Designing an antibody against an XRE-family transcriptional regulator

The target is a transcriptional regulator with an XRE-family HTH domain, from the Rhizobium/Agrobacterium group: MTKQPHHVDIQVGTRIRQARVMRGMSQSGLGEQIGVTFQQLQKYEKGTNRVSASKLVAISEALNLEPSYFVQGLKKPEAETSGAEPEWQFSKQGRDLVEAFYQIKDQDVRKRIVSLVRQLANTGHSEEDEA

The starting antibody Fv, numbered sequentially along each chain: VH: EVQLEESGPELVRPGTSVKISCKASGYIFEYSFIGWVKQRPGHGFEWIGDIFPGNSSETNNEKFRGKAILTADTSSSTAYMQLSSLTSEDSAVYFCARIDLEEINIDYWGQGTSVTVSS VL: DIVLTQAAFSNPVTLGASASISCRSSKSLEDDDGDLLIYWYLQKPGQSPQLLIYQFSNRDSGAPDRFSGSGSGTDFTLRISRVEAEDVGVYYCAQLDEGLFTFGGGTKLEIK

This is the structural model for those sequences.
């Protein structure tokens, strides 16, 4: 049974793939430059193997980027109160949800939907909801 | 929301240079590639190249070597393209465009900057 | 270099009917992971292009659900169900290879 990738490793892997594709480099080509197999590089890009700091530096040099590119702007993984910048805001699923919500023109319906979503997401829910 | 606002139309003489700006907002400018695209009537779109604003590194279409220079200013969140030695072949609409971090697509375009080169 | 070939005009369609727009690549667009880096854009008159489909068949959240992408090998199709008047414009396929985007010549959607 494969272990579930950590969200940081998924994000780092995604940024490695994005940079490699934008630089026009193959997975084999990048793997050769950093001393790993094509298969190991695929695992880095999918986040199923963690990239060591030394490999991350090697990758950044091969792609002519800074190591900070691959880790900058990482979001905290917990669900947060309103006003936070949650991971869903930048995902396709999150964008689709927001678009559908704003097609609802009735403000009372919007309020009820927000209440329902909060009830479904309820961990640490306050007693004030009965009001 | 993501917005790319380009500078206004340019009417210029052959042999001169022009610099087009693309001001970005609504995202972290330093960490997304900005590309530039040329559109001429009847010729479709041509990709000029892209720049990574965080360190100003470029990937350029060889067709535009010596024609287009891409720069970025992170303090103003503005990307620039300078076109040199202008000819009538450079008369076109030029778009800046953002590359989405996760999906490797061109997800936002500027409104386009018309450049007209006339004698 | 990869060449993307599109017909300049679609077959005219009536409002509410389906339309298909074809794109042919000079070679396979499959990347190292087996993903197809092909895209569809719409440019409405007087506007900048807008993304409809990314990476073969994924619909952008700003694109109506009546748009879908399909195909295999070197032949790709954008399908528009229930064509609306706002769909008028030029449709471009695009691909990414070697760090460069390449675009088809565009297909103008005609409504009769």

Every structure and binding outcome here comes from computation, not from experiment.

What is the expected binding outcome of tyrosine in place of heavy-chain Ile104, with asparagine in place of light-chain Asp33? Ile104, in CDR-H3, rests against the target's Gln18 and Val21. Asp33, in CDR-L1, forms a salt bridge with target Arg17 and hydrogen bonds with Gln27 and Gln42, but lies near the like-charged Glu45.

Prediction: Probably diminished binding, so neither substitution is kept. No reliable bound structure emerges. The ring may crowd the target helix, or the lost charge may matter; the pair cannot tell us which.

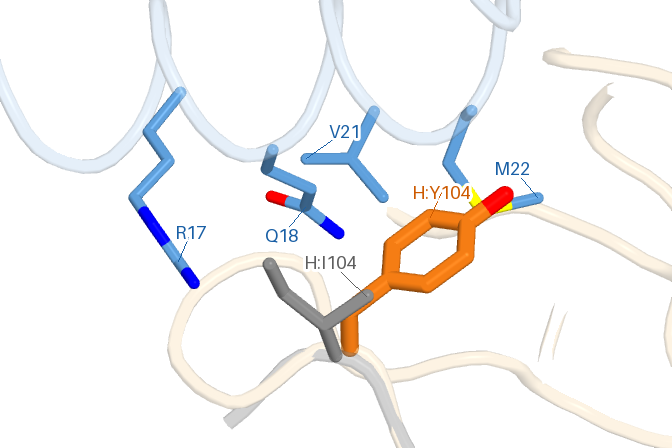
Tyrosine at heavy-chain 104, overlaid on the earlier pose near target Arg17, Gln18, Val21 and Met22, with the old side chain gray, the new orange and the target blue. In every panel, a dashed line is a polar contact in that particular model; the text goes by what most predictions agree on, which may be fewer bonds.

With threonine in place of light-chain Asp33 and valine in place of light-chain Ser61, is the design expected to bind less well than the running best, still the starting antibody? Asp33 has the polar contacts just described, while Ser61, in CDR-L2, has no lasting partner.

Prediction: No, comparable binding is expected, and neither substitution is kept. Thr33 leans on target Gln27, Val61 stays clear, and heavy-chain Leu101 leaves target Gln18. Relieving the repulsion from Glu45 may offset the lost salt bridge, which casts more suspicion on the earlier tyrosine.

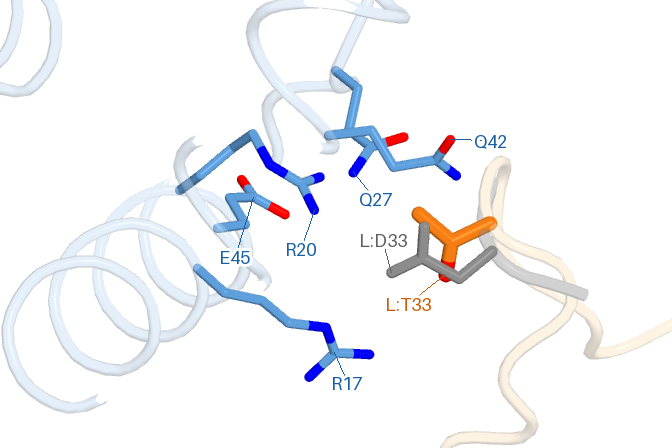
Threonine at light-chain 33, near target Arg17, Gln27 and Glu45.

How would you rate aspartate in place of heavy-chain Phe52, with lysine in place of heavy-chain Ser57? Both sit in CDR-H2. Phe52 covers target Leu65 and Tyr69, and Ser57 hydrogen-bonds to target Arg23 and the Asn64 backbone.

Prediction: Harmful, most likely, so both are dropped. The complex cannot be modelled with confidence. Putting a charge against a hydrophobic patch is a plausible cost, though the lysine may contribute too.

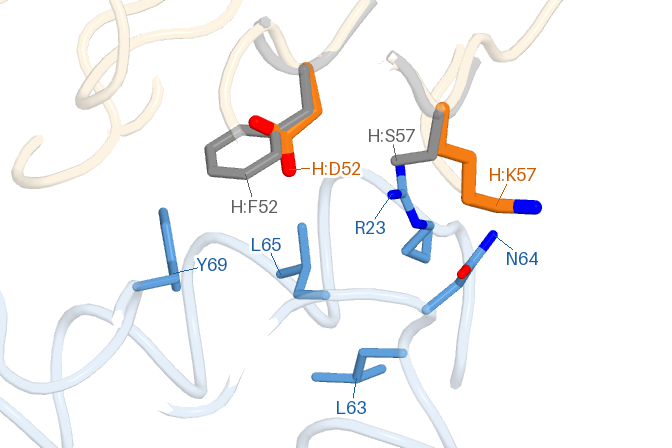
Heavy-chain Asp52 and Lys57, overlaid on the earlier pose near target Arg23, Asn64, Leu65 and Tyr69.

With leucine in place of heavy-chain Glu102, is the design predicted to hold onto the target as well as before? This CDR-H3 glutamate only grazes target Thr14.

Prediction: No, it is expected to hold on less well, and the glutamate stays. No convincing pose is found, which so faint a contact does not explain.

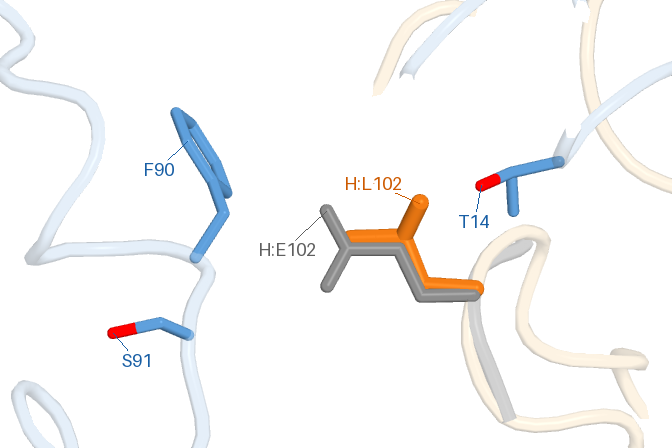
Leucine at heavy-chain 102, overlaid on the earlier pose near target Thr14, Phe90 and Ser91.

What outcome is expected from asparagine in place of heavy-chain Ser57 and leucine in place of light-chain Asp35? The serine bonds to target Arg23 and Asn64, and the CDR-L1 aspartate pairs with target Arg17.

Prediction: Probably diminished binding, and the running best stands. The model settles on no dependable arrangement. Two polar sites change at once, so neither can take the blame alone.

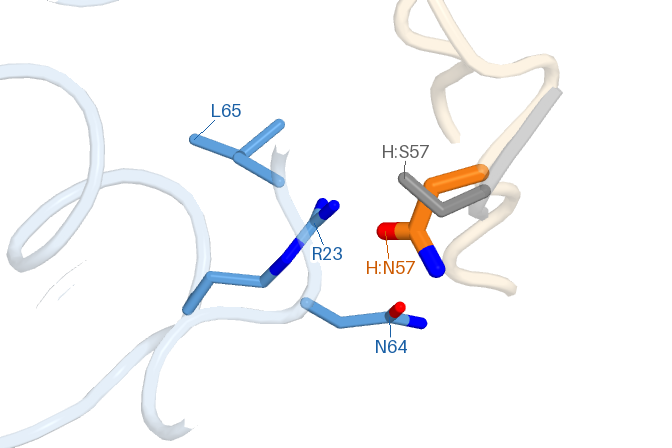
Asparagine at heavy-chain 57, overlaid on the earlier pose near target Arg23, Asn64 and Leu65.

Would one anticipate a drop in predicted binding from glutamine alone in place of light-chain Asp35, that partner of target Arg17?

Prediction: No, comparable binding is expected, and the aspartate remains. Gln35 only brushes Arg17. In the heavy chain, Glu102 takes over Asp100's backbone hydrogen bond to target Gln18, Leu101 leaves Gln18, and Ser57 settles against target Asn64. This salt bridge appears dispensable, perhaps because neighbouring aspartates also serve Arg17.

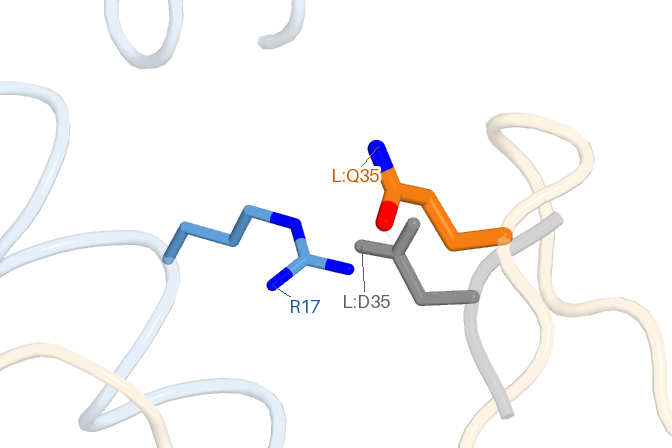
Glutamine at light-chain 35, beside target Arg17.

How would you rate isoleucine in place of heavy-chain Leu101, with glycine in place of light-chain Glu98? Leu101, in CDR-H3, lies against target Gln18, while Glu98, in CDR-L3, just skims target Gly24.

Prediction: Beneficial, most likely, and this becomes the running best. Ile101 reaches target Arg15 as well as Gln18, Gly98 remains marginal, and light-chain Asp32 stops leaning on target Gln27. Isoleucine's branching may fit the helix better, but removing the glutamate could also help, so the credit belongs to the pair.

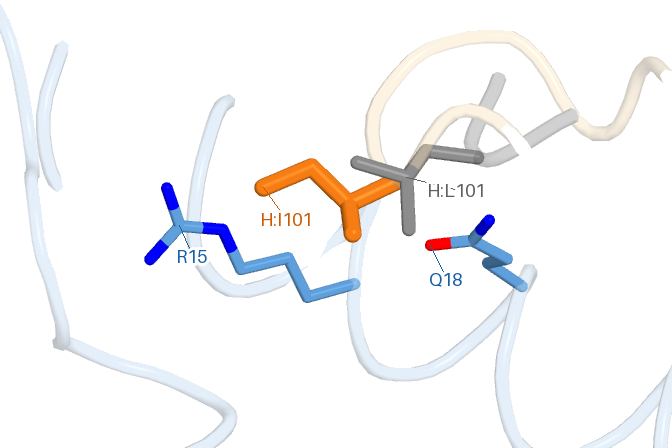
Isoleucine at heavy-chain 101, with target Arg15 and Gln18.

Is the design predicted to hold on as well with lysine in place of heavy-chain Ser57? The serine now presses against target Asn64, besides bonding to its backbone and to Arg23.

Prediction: No, a weaker hold is expected, and serine stays. Lys57 touches Asn64 but makes neither hydrogen bond. Heavy-chain Phe33 also loses target Leu65, and heavy-chain Thr59 loses its bond to the target Met22 backbone. In this setting, nothing seems to repay those losses.

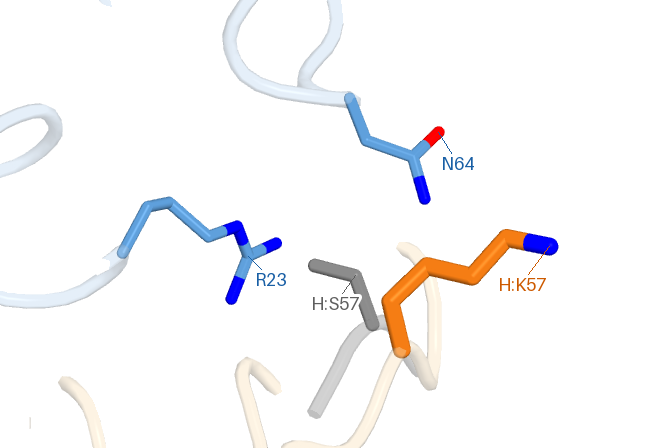
Lysine at heavy-chain 57 near target Arg23 and Asn64, with the old binder overlaid on the new pose.

What is the expected outcome of glutamine in place of heavy-chain Glu58, a CDR-H2 residue at the fringe of target Arg23?

Prediction: Probably unchanged binding, so it is not adopted. Gln58 is equally peripheral, although heavy-chain Asp50 gains contact with target Met22 and light-chain Asp32 regains target Gln27. A charge so loosely engaged presumably contributes little.

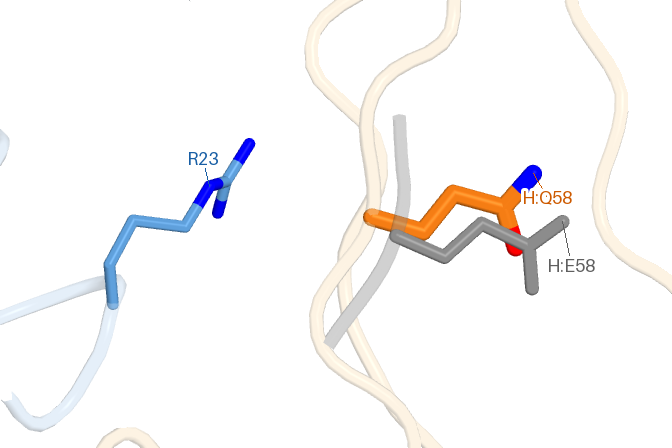
Glutamine at heavy-chain 58, beside target Arg23.

Would one anticipate a drop in predicted binding with arginine in place of heavy-chain Ser57, which still bonds to target Arg23 and Asn64?

Prediction: Yes, the design is predicted to bind less well, and arginine is set aside. No trustworthy complex results. With the surrounding residues as they are, a long cation may have trouble fitting beside Arg23.

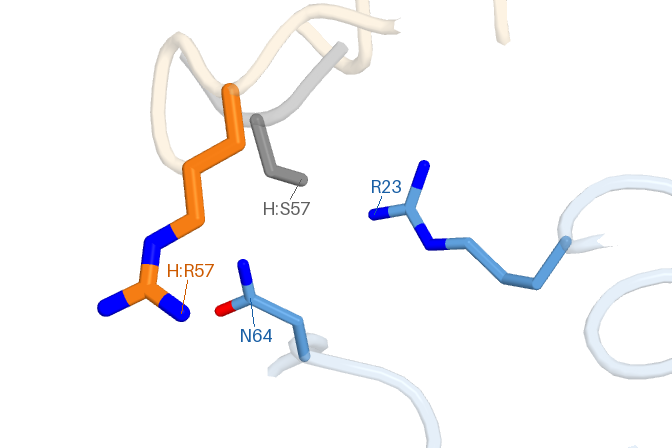
Arginine at heavy-chain 57, overlaid on the earlier pose near target Arg23 and Asn64.

How would you rate leucine in place of heavy-chain Phe33? This CDR-H1 ring contacts target Met22, Leu65 and Tyr69.

Prediction: Beneficial, most likely, giving a new running best. Leu33 keeps only Met22, but heavy-chain Ile101 gains target Ala19, and light-chain Asp32 gains a salt bridge with target Arg20. Light-chain Asp33 comes against target Arg17 and gives up its bond to Gln27. Heavy-chain Phe52 loses target Tyr69, and Thr59 its bond to Met22. The smaller side chain may let the whole antibody seat differently, so a residue's own contacts can be a poor guide to its worth.

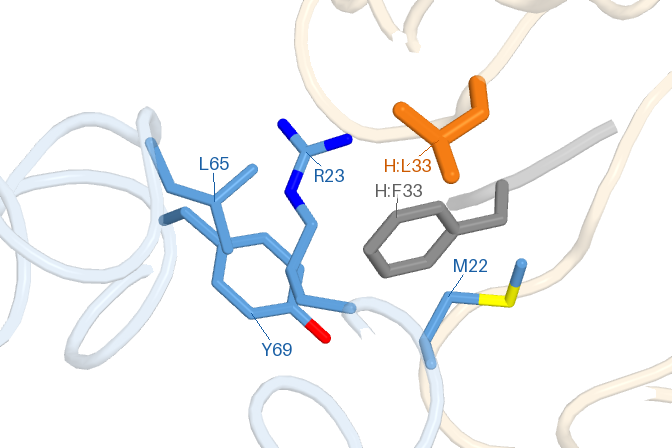
Leucine at heavy-chain 33, with target Met22, Arg23, Leu65 and Tyr69.

On this background, is the design predicted to hold on as well with lysine in place of heavy-chain Ser57? The serine has kept its contacts with target Arg23 and Asn64.

Prediction: Yes, and it is expected to hold even better, so this becomes the running best. Lys57 again merely lies against Asn64. Now, however, heavy-chain Leu33 meets target Arg23, Thr59 bonds to Asn64, and Ile101 reaches target Leu65. Light-chain Asp31 and Asp33 lose their salt bridges to target Arg17, and Asp32 its bridge to Arg20. Only heavy-chain position 33 distinguishes this from the previous lysine design, so leucine probably permits a shift that phenylalanine obstructs.

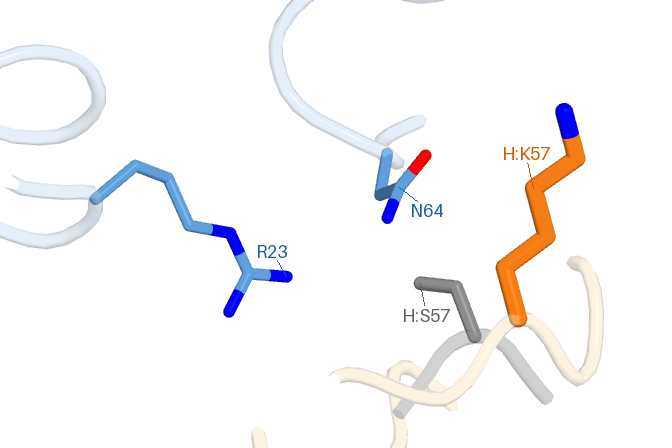
Lysine at heavy-chain 57, with target Arg23 and Asn64.

What outcome is expected from tyrosine in place of heavy-chain Ser32 and leucine in place of heavy-chain Glu102? Ser32, in CDR-H1, has no consistent contact. Glu102 now lies against target Arg15 in a salt bridge, and its backbone bonds to target Gln18.

Prediction: Probably unchanged binding, and neither is carried forward. Leu102 keeps the backbone bond and nestles against Gln18 and target Phe90. Tyr32 grazes target Arg95, while heavy-chain Tyr31 loses target Ser68 and Tyr69. New packing may balance the losses, a trade that leucine apparently could not make in the starting design.

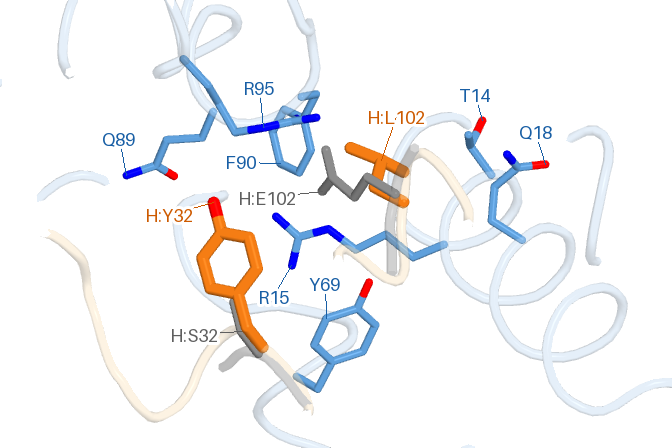
Heavy-chain Tyr32 and Leu102 near target Arg15, Gln18, Phe90 and Arg95, with the old binder overlaid on the new pose.

With leucines in place of light-chain Glu30 and Asp35, is the design expected to bind less well than the running best? Within CDR-L1, Glu30 has no regular partner, and Asp35 pairs with target Arg17.

Prediction: No, comparable binding is expected, and the running best stands. Leu30 stays unengaged, Leu35 rests on target Val21, and light-chain Asp33 recovers its salt bridge with Arg17. The aspartates seem able to cover for one another.

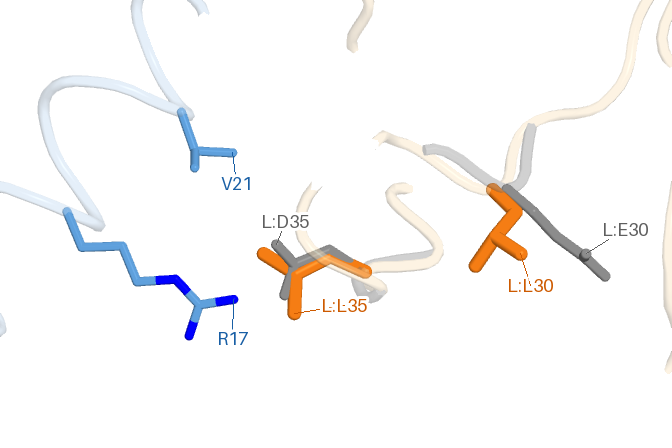
Light-chain Leu30 and Leu35 with target Arg17 and Val21, and the old binder overlaid on the new pose.

The best design overall carries heavy-chain Leu33, Lys57 and Ile101, plus light-chain Gly98. It is predicted to bind far better than the starting antibody, with moderate confidence in the modelled interface.

Its sequence: VH: EVQLEESGPELVRPGTSVKISCKASGYIFEYSLIGWVKQRPGHGFEWIGDIFPGNSKETNNEKFRGKAILTADTSSSTAYMQLSSLTSEDSAVYFCARIDIEEINIDYWGQGTSVTVSS VL: DIVLTQAAFSNPVTLGASASISCRSSKSLEDDDGDLLIYWYLQKPGQSPQLLIYQFSNRDSGAPDRFSGSGSGTDFTLRISRVEAEDVGVYYCAQLDGGLFTFGGGTKLEIK

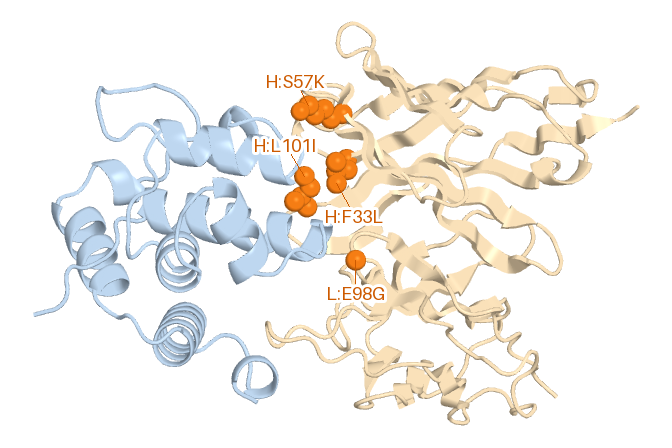
The final complex, target pale blue and binder pale orange, with the side chains that differ from the start as orange spheres.

So what does this target want? The predictions favor hydrophobic cover for its Val21 and Met22, supplied by heavy-chain Leu33, Ile99 and Ile104 and light-chain Leu37, Leu96 and Phe101. They also favor nonpolar side chains over the target's Leu65 and Tyr69, where heavy-chain Tyr31, Phe52 and Ile101 share the work. Around that core, acids meet the target's arginines: heavy-chain Glu102 with Arg15, heavy-chain Asp50 with Arg23, light-chain Asp35 with Arg17, and light-chain Asp33 with Arg20. Individual salt bridges often look negotiable.

The predictions discourage phenylalanine at heavy-chain 33, and lysine or arginine at heavy-chain 57 while that ring remains. Heavy-chain Tyr104, Asp52 and Asn57 are suspect too, though each appears only alongside another substitution. Above all, the predictions favor leucine at heavy-chain 33 together with lysine at 57, so a rejected substitution deserves another look once its surroundings change.